# Designing a minibinder against ribosomal protein bS20

The target is bacterial small ribosomal subunit protein bS20.

Target sequence: MPHHKSCIKRVRTSKEQHDRNRAFRSQYRSSIRELRTETNKEEAARKYNHVVSIIDQATSRGLIHKNNAARNKSRLALFVNKLP

Starting binder: MTKDQKIRIKIILLDMIDDLKLDLPDMSPDERKKRKKVIKKAKKAGKKFLKKLKKNEPDASTEELKKMVNDFLKEVSKLQ

Here is the predicted structure of the unmutated complex.
């Protein structure tokens, strides 16, 4: 009785990588937009913490340079601190 | 314009530039070259826009400035 096992495991393709990056960019843009449109200072501070996590993930994925990430965090923190 | 109003507008304009840059890593060389030209134009337009606001709209309210900034951002989106 023959035993045949064909194990083909597909390696993640360049297309799958681009699709994941596109989905992440949509999330990134959405989180920035939600923070930028927030007018309540306490809610903006909470959203800022989420955006910091998203910026760090973007940096880890190579979508933004770490120097740009630091500047973006600083600019968004200033935005939150300037809310009334 | 107050100092705080200028800072807020500058932050919005810088966020616009960073958003234009976000797609660059996944673009082809030709697409990247086109996008870099759009970024350059957007930077120039943003600097002119802020200078124009300071000169021509010194007494604009915060709500009027928000509308003018939003209209500017809409016009920049057409460069893409």
């Amino acid at each position: 009785m023959p035993h045949h096992k064909s194990c083909i495991k597909r390696v993640r393709t360049s297309k799958e990588q681009h699709d994941r990056n596109r989905a992440f960019r949509s999330q990134y843009r959405s989180s920035i937009r939600e923070l930028r449109t927030e007018t309540n200072k306490e809610e903006a501070a909470r959203k800022y913490n989420h955006v910091v996590s998203i910026i760090d993930q973007a940096t880890s994925r190579g979508l933004i340079h770490k120097n740009n990430a630091a500047r973006n965090k600083s600019r968004l923190a200033l935005f939150v601190n300037k809310l009334p | 314009m107050t100092k705080d109003q200028k800072i807020r507008i500058k932050i919005i304009l810088l966020d616009m530039i960073d958003d234009l840059k976000l797609d660059l890593p996944d673009m082809s060389p030709d697409e990247r070259k086109k996008r870099k030209k759009v970024i350059k134009k957007a930077k120039k337009a943003g600097k002119k826009f802020l200078k124009k606001l300071k000169k021509n709209e010194p007494d604009a309210s915060t709500e009027e400035l928000k509308k003018m900034v939003n209209d500017f951002l809409k016009e920049v989106s057409k460069l893409q």

All structures and binding effects described here are computed predictions, not experimental findings.

## Helix 1 and the target's basic surface

Round 1. R8T+P25K is predicted to weaken binding relative to the starting design, which remains the incumbent. Binder R8 lies against target K82 and hydrogen-bonds to its backbone, while binder P25 rests on target L63. The variant has no reliable placement on the target, and either substitution could be responsible.

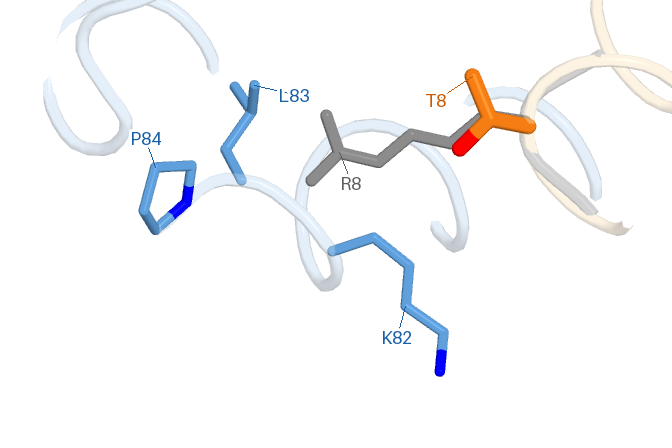
R8T overlaid on the earlier pose, with the old side chain in gray, the new one in orange and target K82, L83 and P84 in blue. Only one of the repeated predictions is pictured each time, with dashes for its possible hydrogen bonds; the text follows the consensus of the predictions, so the two can differ.

Round 2. The L14E variant is predicted to associate about as readily as the incumbent and is not kept. Leucine's packing against target R75 gives way to a salt bridge. Binder D18 also gains a salt bridge to target R71, while binder L22 loses its backbone hydrogen bond to target R25. These changes may roughly cancel.

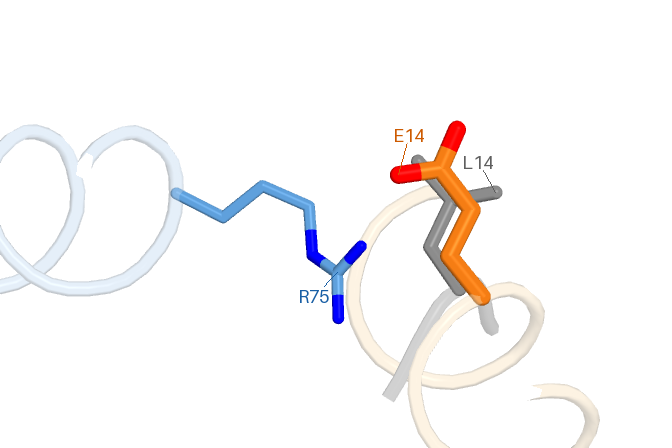
L14E beside target R75.

Round 3. L22Y seems to diminish predicted affinity. Binder L22 nestles among target R25, Y28 and R29, and its backbone hydrogen-bonds to R25. Tyrosine yields no dependable complex, perhaps because its ring fits poorly where leucine sits.

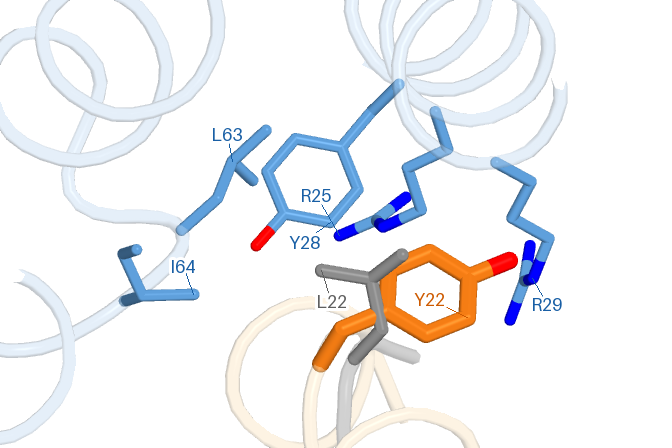
L22Y overlaid on the earlier pose, near target R25, Y28, R29 and I64.

Round 4. D19H weakens modelled binding. Binder D19 holds target R29 through a salt bridge and a backbone hydrogen bond. With histidine the bound arrangement is uncertain, plausibly because the arginine loses a negatively charged partner.

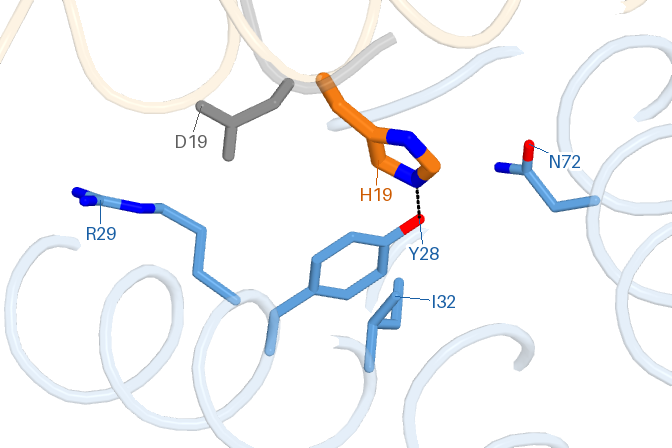
D19H with target Y28, R29, I32 and N72.

## Around the binding face

Round 5. K21E is expected to leave association about the same and is not kept. Binder K21 has no lasting target contact, whereas glutamate hydrogen-bonds to target N68. That bond may do little more than replace one to water.

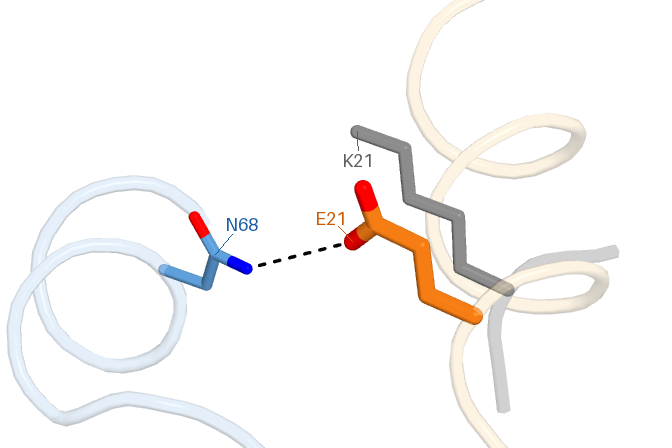
K21E beside target N68.

Round 6. K54I seems to enhance predicted affinity and joins the incumbent. Neither side chain at this helix 2 position stays in contact with the target, but binder I11 gains packing against target F79. The effect is presumably indirect, and the contacts do not show how it arises.

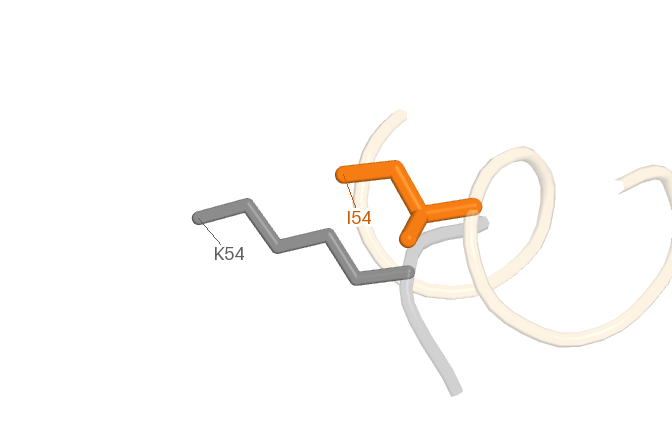
K54I, with no target residue near enough to draw.

## The C-terminal end of helix 1

Round 7. L22I is predicted to weaken binding greatly. In the incumbent, binder L22 touches target I64 as well as R25, Y28 and R29, but isoleucine gives no trustworthy pose. It has leucine's size and similar hydrophobicity yet branches nearer the backbone, which suggests that shape matters here.

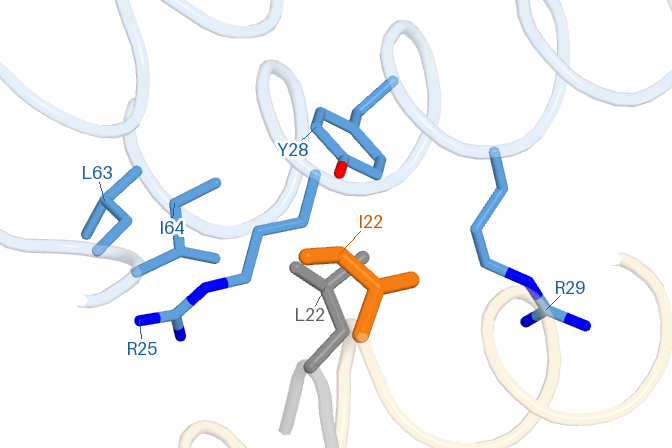
L22I among target R25, Y28, R29 and I64.

Round 8. The P25S variant is predicted to associate far less readily than the incumbent. Proline's nonpolar ring lies against target L63, and with serine the binder finds no convincing placement. A small polar residue may sacrifice both that packing and proline's backbone rigidity.

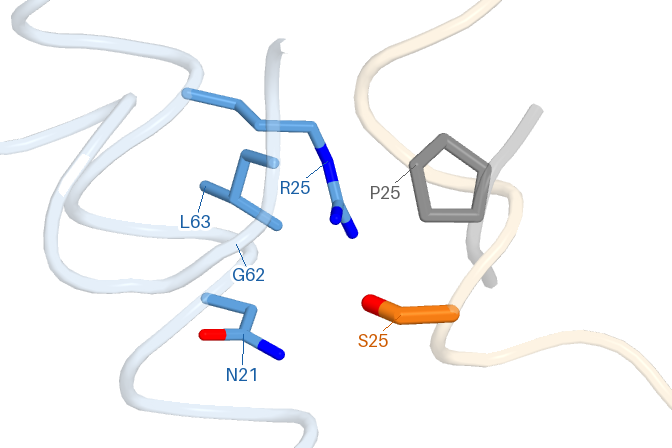
P25S near target N21, R25, G62 and L63.

Round 9. L22K appears to diminish computed affinity sharply. Leucine's fit against target R25, Y28, R29 and I64 gives way to an uncertain complex. Positive charge beside arginines is probably unwelcome, although the tyrosine and isoleucine results point more broadly to a need for leucine's shape.

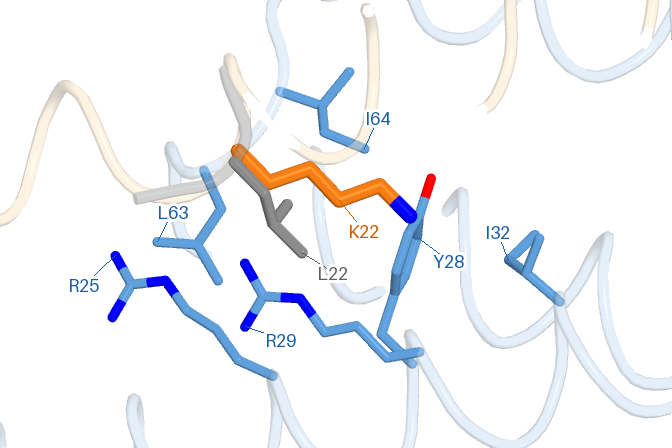
L22K overlaid on the earlier pose, near target R25, Y28, R29 and I64.

## Helix 3

Round 10. K66A greatly strengthens predicted binding and is carried forward with K54I. Neither lysine nor alanine here steadily touches the target. The new contacts arise on helix 1, where binder I7 meets target K82, and binder R8 lies against target F79 and hydrogen-bonds to its backbone. Alanine may help the helices settle, or removing a positive charge may ease repulsion from this basic target.

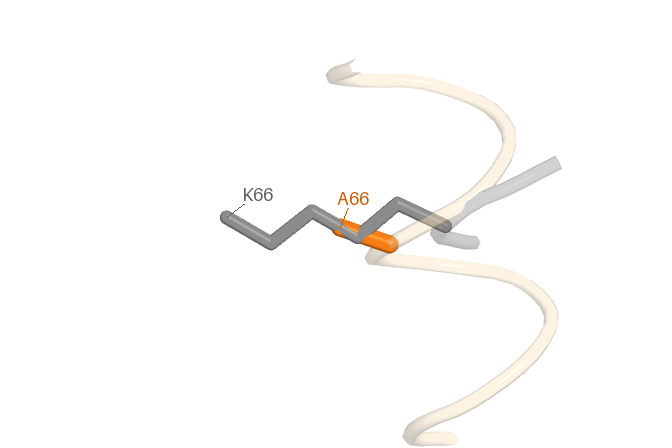
K66A, with no target residue within drawing range.

## Along the contact face of helix 1

Round 11. The R8I+D19N variant is modelled as associating far less readily than the incumbent. Binder R8 engages target F79, K82 and L83, and binder D19 pairs with target R29, but neither replacement keeps a steady contact. The binder shifts, losing the hydrogen bond from its D18 to target N72 and the polar links from its L22 and D23 to target R25. Each substitution's share of the loss is unknown.

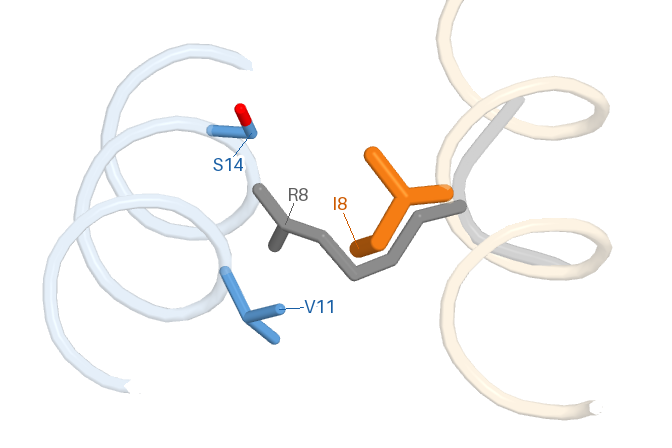
R8I with the old binder overlaid on the new pose, near target V11 and S14.

Round 12. D18N seems to cut predicted affinity severely. Binder D18 forms a salt bridge with target R75 and a hydrogen bond with target N72, while the variant cannot be placed reliably. Asparagine is similar in size and can still hydrogen-bond, so the missing charge is the likely cause.

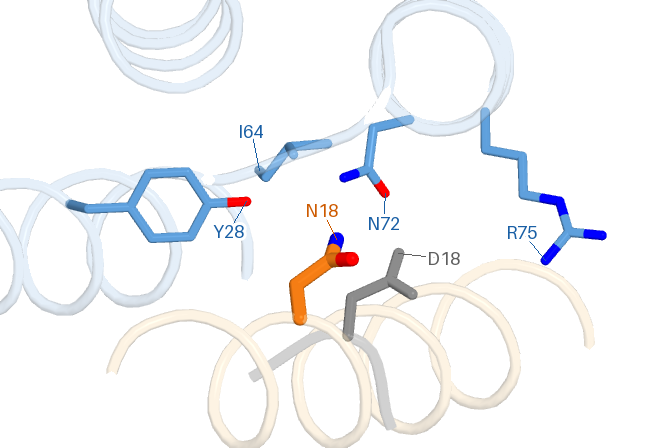
D18N with target Y28, I64, N72 and R75.

Round 13. I7T+L14E greatly weakens computed binding. Binder I7 rests against target L78 and K82, and binder L14 against target R75. With both made polar, no well-defined complex emerges. The neutral result for L14E in round 2 casts suspicion on threonine, but that involves an earlier incumbent, and I7T is not tested alone.

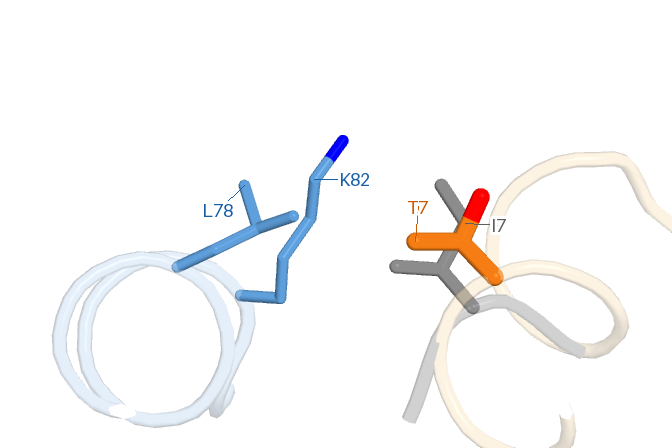
I7T beside target L78 and K82.

Round 14. R8K+D26P is expected to make association much less favorable. Binder R8 holds the target around F79, while binder D26 touches target H18, hydrogen-bonds to N21 and forms a salt bridge with R25. The variant's position is uncertain. Lysine may not reproduce arginine's contacts, and proline removes a charge and may distort the helix end, but these effects cannot be separated.

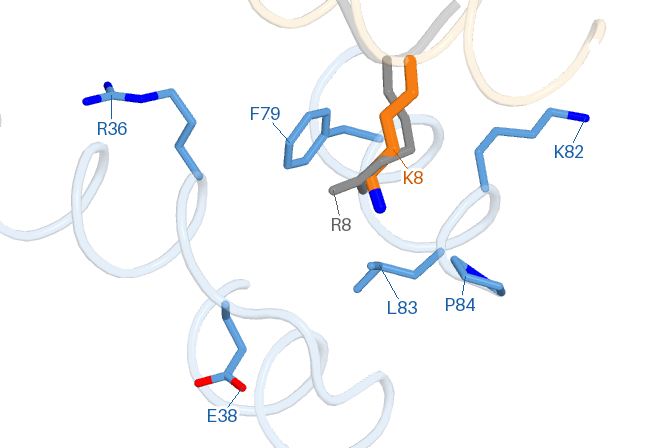
R8K overlaid on the earlier pose, near target R36, F79, K82 and L83.

Round 15. I7V+I17V seems to enhance predicted affinity, and both substitutions join the incumbent. Binder V7 keeps the nonpolar contact with target L78 but no longer reaches K82, and binder position 17 has no persistent target contact before or after. Binder D18 also loses its hydrogen bond to target N72. These contacts do not explain the gain, and neither valine can take sole credit.

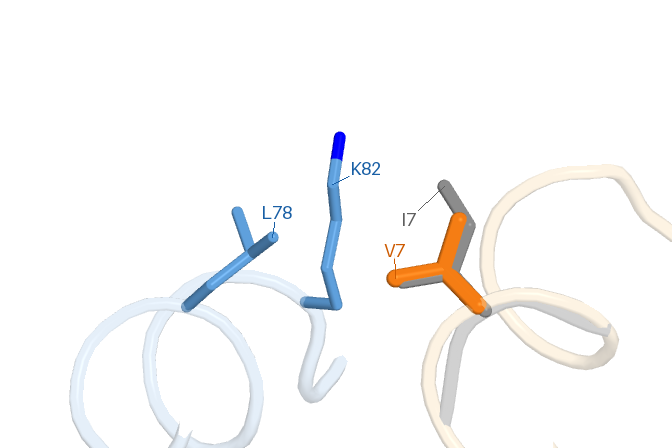
I7V beside target L78 and K82.

Round 16. L14Q is predicted to weaken binding substantially. Glutamine still lies against target R75, but the backbone hydrogen bond to that residue disappears, as does packing between binder L73 and target R36. Given round 2, target R75 may accept a nonpolar or an acidic partner here, and glutamine is neither.

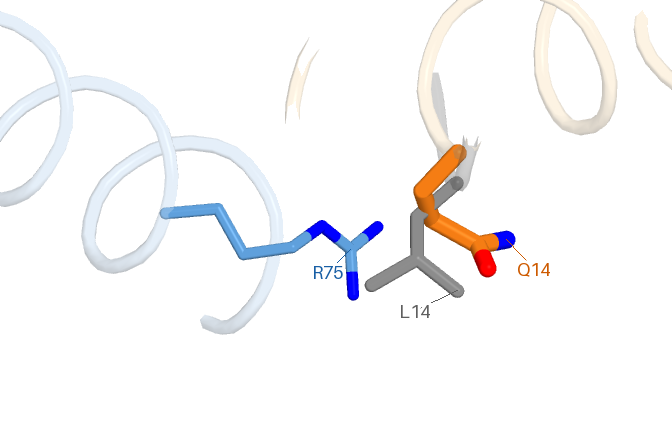
L14Q beside target R75.

Round 17. The R8K+D23H variant is predicted to associate far less readily than the incumbent. Binder R8 contacts target F79, K82 and L83, and binder D23 forms salt bridges with target R25 and R29. The variant has no reliable bound structure. Losing the acid is plausibly costly, but lysine may contribute too.

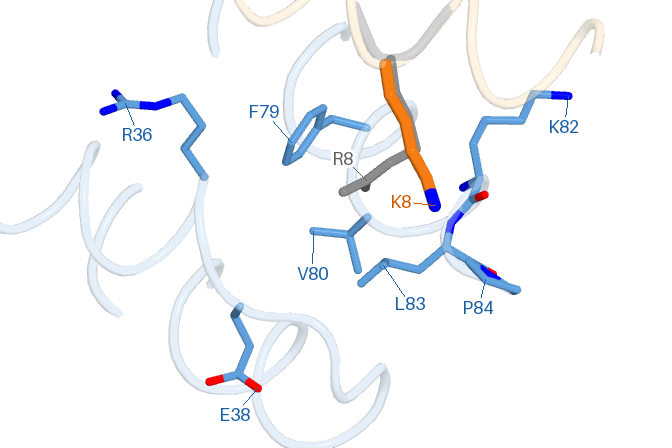
R8K overlaid on the earlier pose, near target F79, V80, K82 and L83.

## The whole interface

The best design carries I7V+I17V+K54I+K66A. It is predicted to bind far better than the starting design, and its interface is modelled with confidence.

Final binder: MTKDQKVRIKIILLDMVDDLKLDLPDMSPDERKKRKKVIKKAKKAGKKFLKKLIKNEPDASTEELAKMVNDFLKEVSKLQ

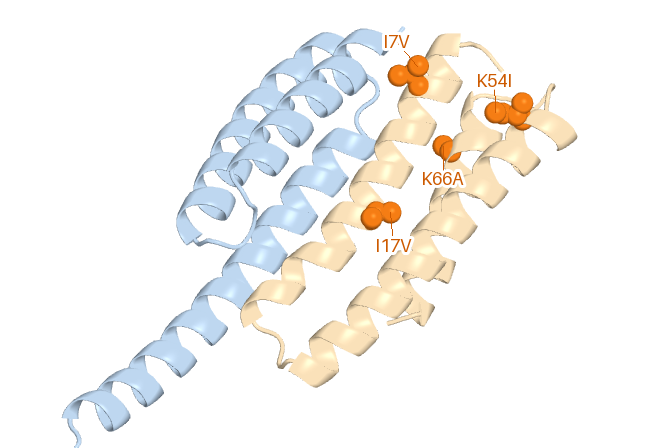
The final complex, with the target in pale blue, the binder in pale orange and the side chains of I7V+I17V+K54I+K66A as orange spheres.

The predictions favor a binder whose first helix meets the target's basic residues with acids: binder D4 at target K82, D18 at R75, D19 at R29, D23 at R25 and R29, and D26 at R25. Single substitutions support this most directly for binder D18 and D19.

Between these charges, they favor closely fitted nonpolar side chains. Binder L22 sits against target R25, Y28 and I64, binder P25 against target L63, and binder L14 against target R75. Binder V7, I11 and I12 cover the target patch around L78 and F79. Arginine appears preferable at binder position 8, where it reaches the backbone of target F79, though it is only ever replaced alongside another substitution.

The predictions argue against neutralizing the binder's interface acids, reshaping L22, or placing neutral polar residues at positions 14 and 25. The predicted gains come instead from nonpolar replacements for binder K54 and K66, away from the contact face, and from the paired valines at positions 7 and 17.